# Fitting an antibody to the helical face of a NifU domain

How do you grip a surface that is oily in the middle and charged around the edges? This site, on the NifU C-terminal domain-containing protein of the NIF system for FeS cluster assembly, poses that problem. Its helices offer flexible methionines and small alanine and glycine residues, bordered by acidic side chains and a short loop. A binder has to cover the nonpolar surface without leaving polar groups buried and unpartnered.

The target sequence: MRERIEEVLEEIRPALAMHGGDIAFVGCDEATGVVKVRLQGACKGCPMSAITLKMGVEMALTDAVAGVTEVVAVEDEGA

The starting antibody Fv, with heavy and light variable domains: VH: EVQLVESGGGLVQPGGSLRLSCAASGFNVRYYYMSWVRQAPGKGLEWVATIGLLKNRTYYLDSVKGRFTISRDSSKNTLYLQMNSLRAEDTAVYYCAPGFVGDEDYWGQGTLVTVSS VL: DIQMTQSPSSLSASVGDRVTITCKASQNIRNKLAWYQQKPGKAPKTLIYLASLLLTGVPSRFSGSGSGTDFTLTISSLQPEDFATYFCLQIFTARLTFGQGTKVEIK

The two are predicted to dock like this:
């Protein structure tokens, strides 16, 4: 599951970079199918952009990776 | 500031072909799921096709599968719908739409496709 | 595919009335639902996304609620400009599905 998730994230990463953003894999719960990701770059400061990005990533992962049910964005509160 | 402009509609005979274009500005079509939605005269909205973020992830209404092809050209920021083997039931106004846009929504004016003898 | 059932198909109401439109999904779609307004001869406009979030510029008399399978669009005090057809759309899957629409007529 993890390797497949990371392959999908790598495939969509160029599109994310166009908004000055990036996405990192944090973890997954294979029993529930919940994937945790961290939004990085310019996306962190705009809640609506973060929502849009998360939904696009969620749709890509649930479509391409069996067992993925939901994507949760973990905001990295940088100092 | 987000705009979608559909074009390429017209009158065509059954069995004919048309290519619809959706020129986008204010956002990049590669970043969003993009769809074609149609509305026959006096009818409701009907989803036609979606192109996803992943290469080769396309989805079609069953009645158009094999006849219609959705694609995009990121260098022109344009979404396409190639429509082949057109039937009278394909007569509609065709709209393109992103899956959603964060802080604003919009729809273009649509482009009319009429399939008639 | 996910079926979206709207009710009622049409309604008549007076200016100032509270109007409620419902949309039911054939399976759990979480909050992945949008509401659209369409006036005759015009393209649709999005009112609400993710079940309850109003787009910028949408009057506060519009509100959305619900999660899972049952969703509601409410107009708290109907205005003459609210004469339109309203559609729900599920965005849970890439194979999008619209409700059949609800026509709101002003008495």
């Amino acid at each position: 599951m993890r390797e497949r998730i990371e392959e999908v994230l790598e495939e969509i990463r160029p599109a994310l970079a166009m908004h000055g953003g990036d996405i990192a894999f944090v973890g997954c719960d294979e029993a529930t199918g919940v994937v945790k990701v961290r939004l990085q770059g310019a996306c962190k400061g705009c809640p609506m952009s973060a929502i849009t990005l998360k939904m696009g990533v969620e749709m890509a992962l649930t479509d391409a990776v069996a067992g993925v049910t939901e994507v949760v964005a973990v905001e990295d509160e940088g100092a | 500031e987000v705009q979608l402009v559909e074009s390429g509609g017209g009158l065509v005979q059954p069995g004919g072909s048309l290519r619809l274009s959706c020129a986008a500005s204010g956002f990049n079509v590669r970043y969003y799921y993009m769809s074609w939605v149609r509305q026959a005269p006096g009818k409701g909205l009907e989803w036609v096709a979606t192109i996803g973020l992943l290469k080769n992830r396309t989805y079609y209404l069953d009645s158009v599968k094999g006849r219609f092809t959705i694609s995009r050209d990121s260098s022109k920021n344009t979404l396409y719908l190639q429509m082949n083997s057109l039937r009278a039931e394909d007569t509609a106004v065709y709209y393109c739409a992103p899956g959603f846009v964060g802080d604003e929504d919009y729809w273009g004016q649509g482009t009319l496709v009429t399939v008639s003898s | 595919d996910i079926q979206m059932t709207q009710s009622p198909s049409s309604l008549s109401a007076s200016v100032g009335d509270r109007v409620t439109i419902t949309c039911k999904a054939s399976q759990n779609i979480r909050n992945k639902l949008a509401w659209y307004q369409q006036k005759p001869g015009k393209a649709p406009k999005t009112l609400i996304y993710l079940a309850s979030l109003l787009l910028t510029g949408v009057p506060s008399r519009f509100s959305g609620s619900g999660s899972g399978t049952d969703f509601t669009l409410t107009i708290s005090s109907l205005q003459p400009e609210d004469f339109a057809t309203y559609f729900c759309l599920q965005i849970f899957t890439a194979r999008l599905t619209f409700g059949q629409g609800t026509k709101v007529e002003i008495k």

Residues are numbered sequentially along each chain, not by an antibody convention. All structures and binding changes here come from computer modelling, and none is measured. Each round mutates the running best and is compared with it.

## The light chain and target Met55

Round 1: What happens on changing light Leu50 to Tyr, where the leucine rests against target Met55?

Prediction: The design ranks about the same, so leucine stays. Tyrosine also rests on Met55. Light Arg30 loses its salt bridge to target Glu58, while light Lys32 is no longer close to the like charge of target Lys54. These changes may offset each other.

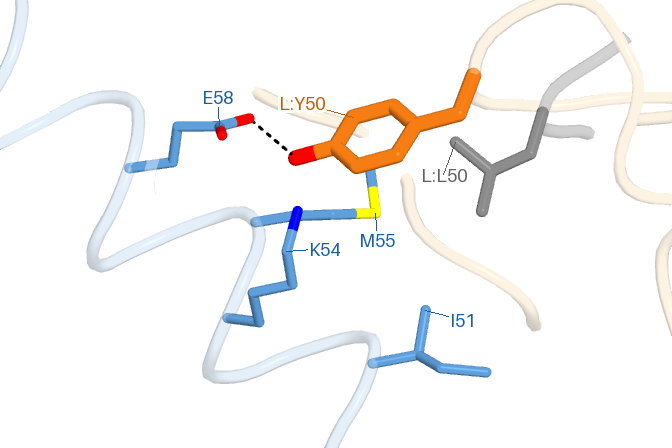
Light Leu50 to Tyr near target Lys54, Met55 and Glu58, with the old side chain gray, the new one orange and the target blue. Throughout, dashed lines are the polar contacts of just the one model drawn; the text goes by what most predictions agree on, which may be fewer bonds.

## The heavy loops along the helices

Round 2: What about heavy Tyr31 to Asn together with heavy Asp103 to Gly? The tyrosine lies against target Ala15 and His19, and the aspartate only grazes target Met48.

Prediction: The pair scores above the running best and replaces it. Asn31 keeps the Ala15 contact and hydrogen-bonds to His19, while Gly103 has no lasting contact. Heavy Arg30 now reaches Ala15, and heavy Tyr32 reaches Met48. The new bond or the removal of a charge near methionine could help, but neither mutation can be credited alone.

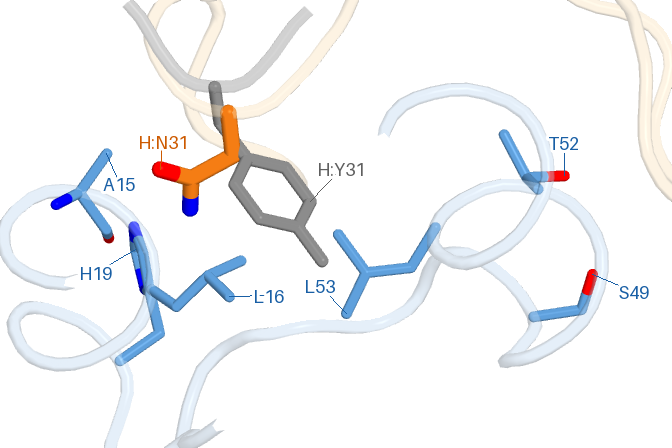
Heavy Tyr31 to Asn, with target Ala15, Leu16 and His19.

Round 3: How does heavy Tyr33 to Arg fare alongside heavy Arg57 to Ala? Tyr33 covers target Gly56 and Met59 and hydrogen-bonds to the Ala60 backbone. Arg57 forms a salt bridge with target Asp63.

Prediction: The design ranks far worse and is dropped. The model finds no reliable binding arrangement. Putting a charge on a nonpolar patch and removing a salt bridge are both plausible causes.

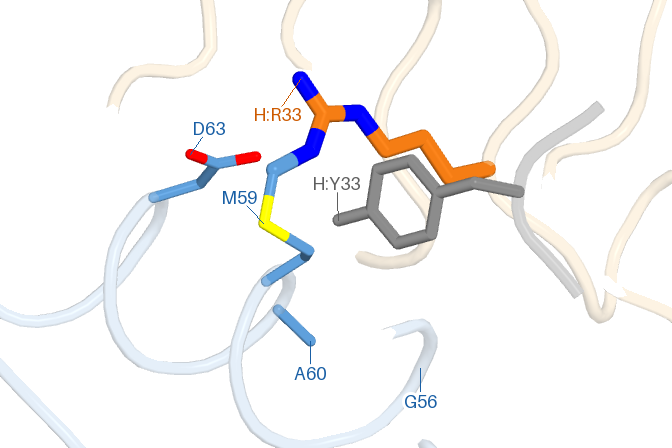
Heavy Tyr33 to Arg, with target Gly56, Met59, Ala60 and Asp63.

## Heavy CDR3 and its surroundings

Round 4: Does heavy Val101 to Thr matter, when the valine only brushes target Thr52 and Met55?

Prediction: Predicted affinity is higher, and Thr101 joins the running best. Threonine has a similar shape, with a hydroxyl replacing a methyl, and touches the same residues just as lightly. The contacts do not explain the gain.

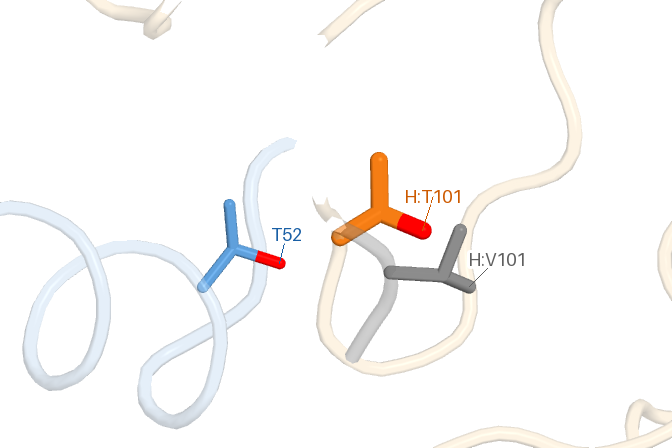
Heavy Val101 to Thr beside target Thr52.

Round 5: What follows from changing heavy Phe100 to Ser? The ring lies across target Met55, Gly56 and Met59.

Prediction: The predicted effect is negative, so phenylalanine stays. Serine retains only the Met55 contact. Glycine leaves room on a helix surface, and serine is probably too small and polar to fill it.

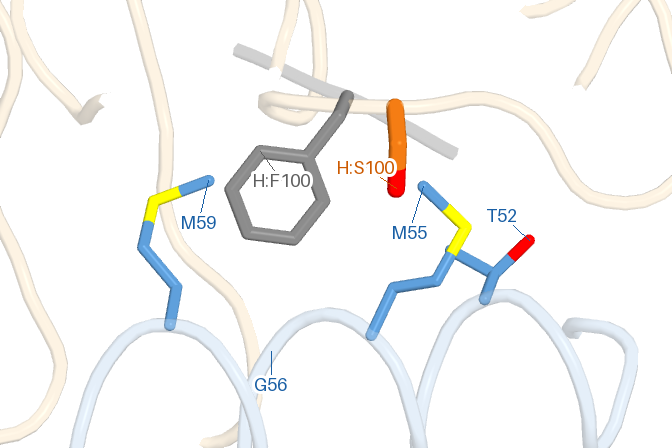
Heavy Phe100 to Ser, with target Met55, Gly56 and Met59.

Round 6: What does heavy Glu104 to Lys do? The glutamate hydrogen-bonds to target Thr52 and the backbone of target Ser49.

Prediction: The variant scores far below the running best and is set aside. Lysine makes no stable contact. Heavy Phe100 leaves Gly56 and Met59, although it and heavy Thr101 gain contacts with Thr52, and light Lys32 meets Met55. The site probably wants a hydrogen-bond acceptor, a role lysine's ammonium group cannot fill.

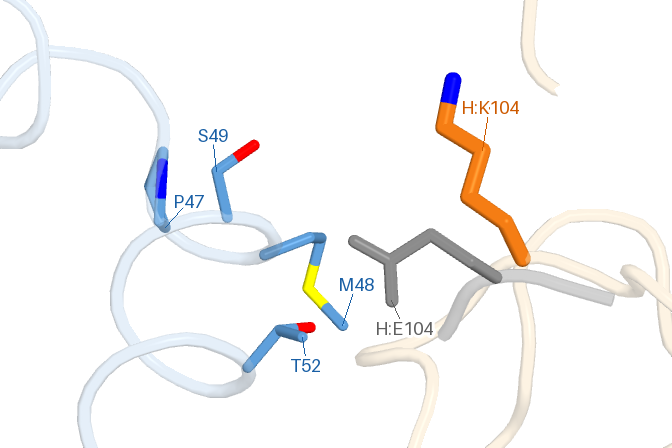
Heavy Glu104 to Lys, with target Met48, Ser49 and Thr52.

Round 7: And heavy Glu104 to Trp, which puts an aromatic ring in place of that same partner for Ser49 and Thr52?

Prediction: Predicted affinity is far lower, and glutamate stays. No trustworthy model of the complex emerges. Tryptophan is bulky and also lacks an accepting oxygen in its side chain, consistent with the inference from lysine.

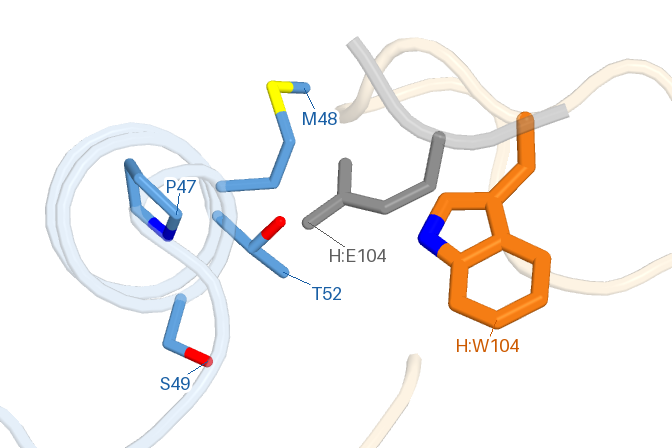
Heavy Glu104 to Trp, with target Pro47, Met48, Ser49 and Thr52.

## The aromatics beside target Pro47

Round 8: What comes of heavy Phe27 to Gln with heavy Tyr106 to Arg? Both original rings touch target Pro47.

Prediction: The pair ranks worse and is not kept. Neither new residue holds a contact, and the binder shifts. Heavy Arg30, Tyr32 and Thr101 find new partners, but heavy Tyr32 leaves target Met48, heavy Leu54 leaves target Ala60, and heavy Lys55 loses its backbone hydrogen bond to target Glu11. Aromatic rings often sit well against proline, so these may help position the binder, though their separate roles are unresolved.

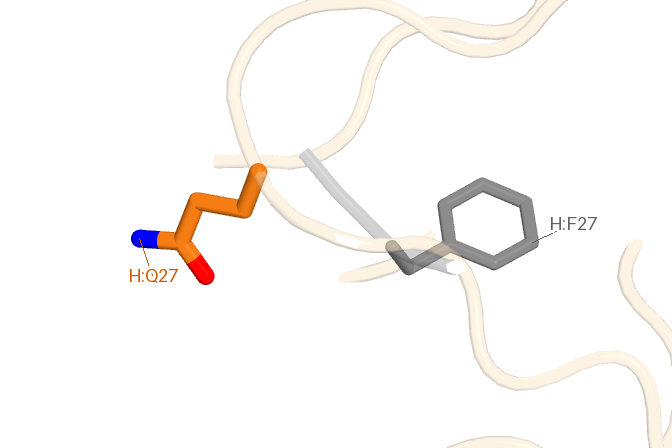
Heavy Phe27 to Gln, with the old binder laid onto the new pose and no target residue near enough to draw.

Round 9: How about heavy Tyr106 to Trp alone, enlarging a ring that touches Pro47?

Prediction: The mutation is predicted to destabilize the complex greatly, so tyrosine remains. Tryptophan does not keep the contact. Heavy Arg30 gains target Met18, but heavy Phe100 loses Met55 and Gly56, and the bond from heavy Lys55 to Glu11 disappears. Being aromatic seems insufficient here, and the larger ring may disturb the neighboring loop.

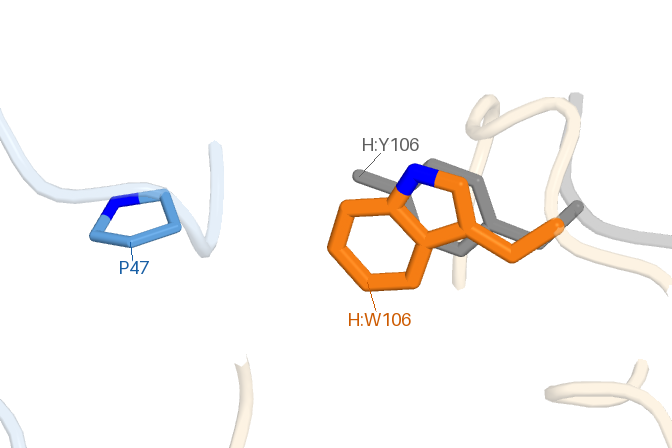
Heavy Tyr106 to Trp beside target Pro47.

## The patch around target Gly56 and Met59

Round 10: What is the effect of heavy Tyr33 to Ile? Tyrosine covers Gly56 and Met59 while bonding to the Ala60 backbone.

Prediction: It scores below the running best and is discarded. Isoleucine preserves the packing but loses the hydrogen bond, suggesting that tyrosine's hydroxyl contributes beyond the surface its ring covers.

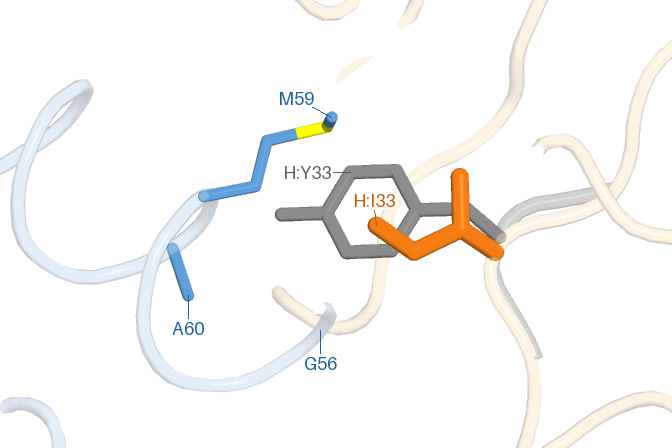
Heavy Tyr33 to Ile, with target Gly56, Met59 and Ala60.

Round 11: Where does heavy Phe100 to Glu lead, replacing the ring over Met55, Gly56 and Met59 with an acid?

Prediction: The design ranks far worse, leaving the running best unchanged. The model cannot place the binder with confidence. Like serine, glutamate gives up nonpolar surface, and burying its charge would probably add a further cost.

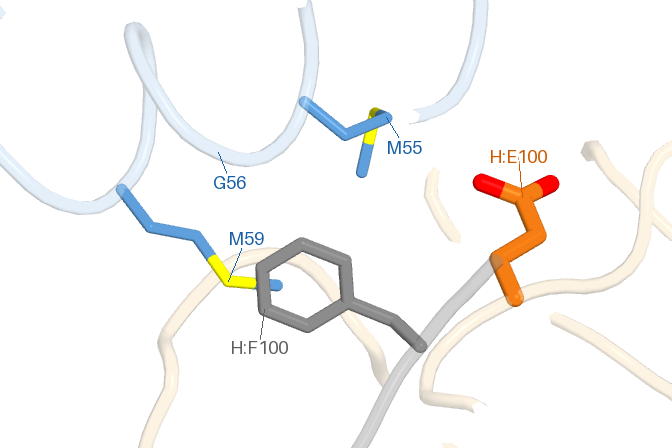
Heavy Phe100 to Glu, with target Met55, Gly56 and Met59.

## Heavy CDR1 near target His19

Round 12: What happens with heavy Asn31 to Leu? In the running best, the asparagine hydrogen-bonds to target His19.

Prediction: The predicted effect is positive, and this becomes the running best. Leucine gives up the bond but nestles against target Ala15, Leu16, His19 and Met48. Filling this largely nonpolar spot appears to be worth more than the polar interaction.

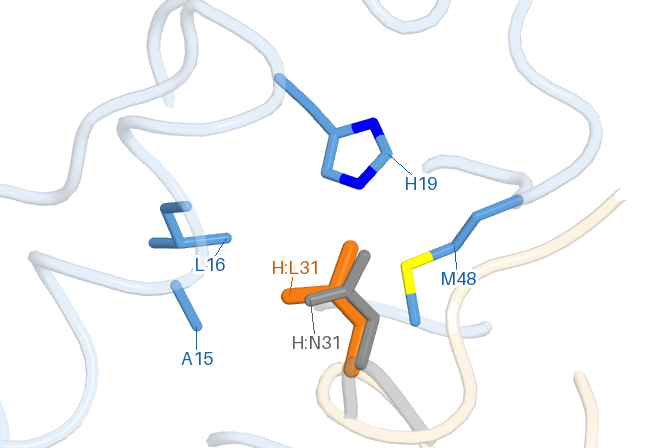
Heavy Asn31 to Leu, with target Ala15, Leu16, His19 and Met48.

Round 13: How does heavy Leu31 to Tyr compare, returning the starting residue to leucine's place among Ala15, Leu16, His19 and Met48?

Prediction: Predicted affinity is lower, so leucine stays. Tyrosine keeps those neighbors, reaches target Cys43 and hydrogen-bonds to the Ala15 backbone. The added contacts do not account for the decline. Perhaps the rigid ring fits less comfortably than leucine.

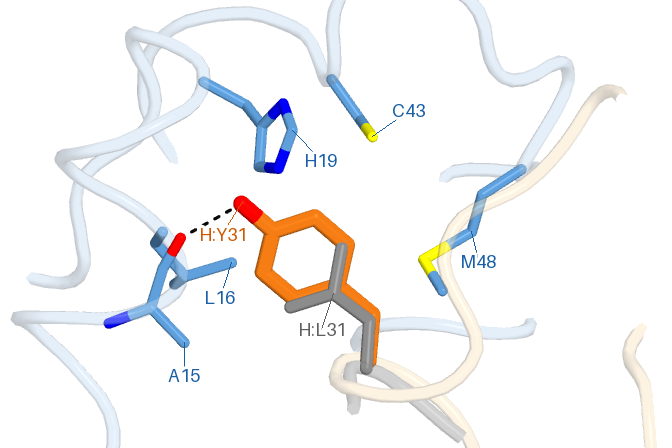
Heavy Leu31 to Tyr, with target Ala15, Leu16, His19, Cys43 and Met48.

## The heavy CDR3 backbone

Round 14: What does heavy Gly102 to Pro do? The glycine backbone hydrogen-bonds to target Ser49 and Thr52.

Prediction: The variant scores far below the running best and is dropped. Proline has no persistent contact. Heavy Leu31 loses Met48 and heavy Phe100 loses Gly56 and Met59, while light Arg30 gains a bond to the target Thr69 backbone. Proline restricts the backbone and lacks an amide hydrogen, and either feature could disrupt this loop.

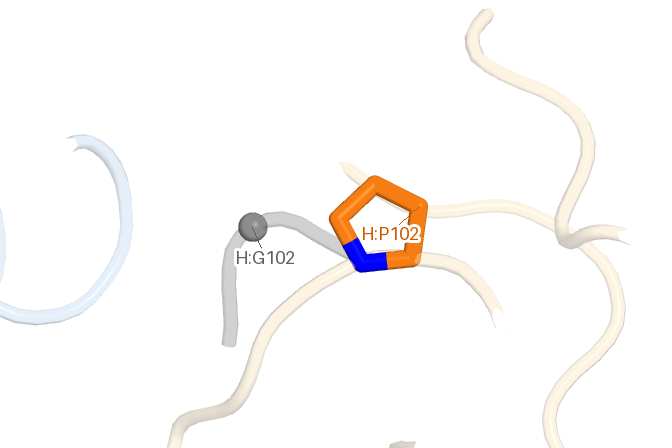
Heavy Gly102 to Pro, with the old binder laid onto the new pose and no target residue near enough to draw.

Round 15: What about heavy Gly102 to His, adding a polar ring where the backbone meets Ser49 and Thr52?

Prediction: This ranks far worse, and glycine is retained. Histidine bonds to Ser49 and Thr52, but heavy Glu104 loses its bonds to them, and heavy Leu31 loses Met48. Together with proline, this suggests that the loop needs glycine's small size or flexibility.

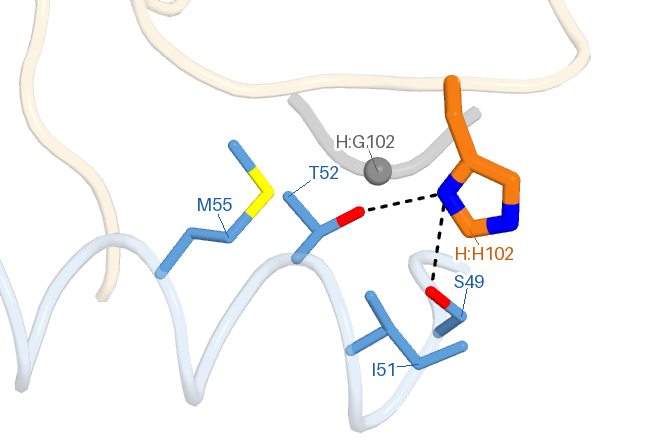
Heavy Gly102 to His, with target Ser49, Ile51, Thr52 and Met55.

## What this target wants

The best design overall comes from round 12 and carries heavy Tyr31 to Leu, Val101 to Thr and Asp103 to Gly. Its predicted affinity is far higher than that of the start, with moderate confidence in the modelled interface.

Its sequence: VH: EVQLVESGGGLVQPGGSLRLSCAASGFNVRLYYMSWVRQAPGKGLEWVATIGLLKNRTYYLDSVKGRFTISRDSSKNTLYLQMNSLRAEDTAVYYCAPGFTGGEDYWGQGTLVTVSS VL: DIQMTQSPSSLSASVGDRVTITCKASQNIRNKLAWYQQKPGKAPKTLIYLASLLLTGVPSRFSGSGSGTDFTLTISSLQPEDFATYFCLQIFTARLTFGQGTKVEIK

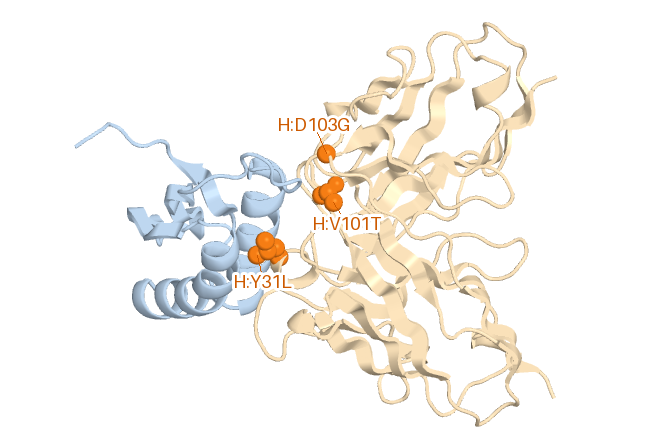
The final complex, with the target pale blue, the binder pale orange and the side chains that differ from the start as orange spheres.

The predictions favor nonpolar coverage of the helices: heavy Leu31 beside target Ala15 and Leu16, heavy Phe100 across target Met55, Gly56 and Met59, and heavy Tyr33 with its added bond to the Ala60 backbone. At target Ser49 and Thr52, they favor heavy Gly102 for a close backbone approach and heavy Glu104 as an acceptor. Heavy Thr101 is preferred to valine for unclear reasons, while heavy Gly103 is never tested alone.

Around the edge, the model pairs heavy Arg57 with target Asp63 and light Arg30 with target Glu58 and Glu70, and sets heavy Phe27 against target Pro47, though no round isolates their value. The predictions argue against small polar or charged residues on the methionine patch, lysine or tryptophan at heavy 104, proline or histidine at heavy 102, and tryptophan in place of heavy Tyr106.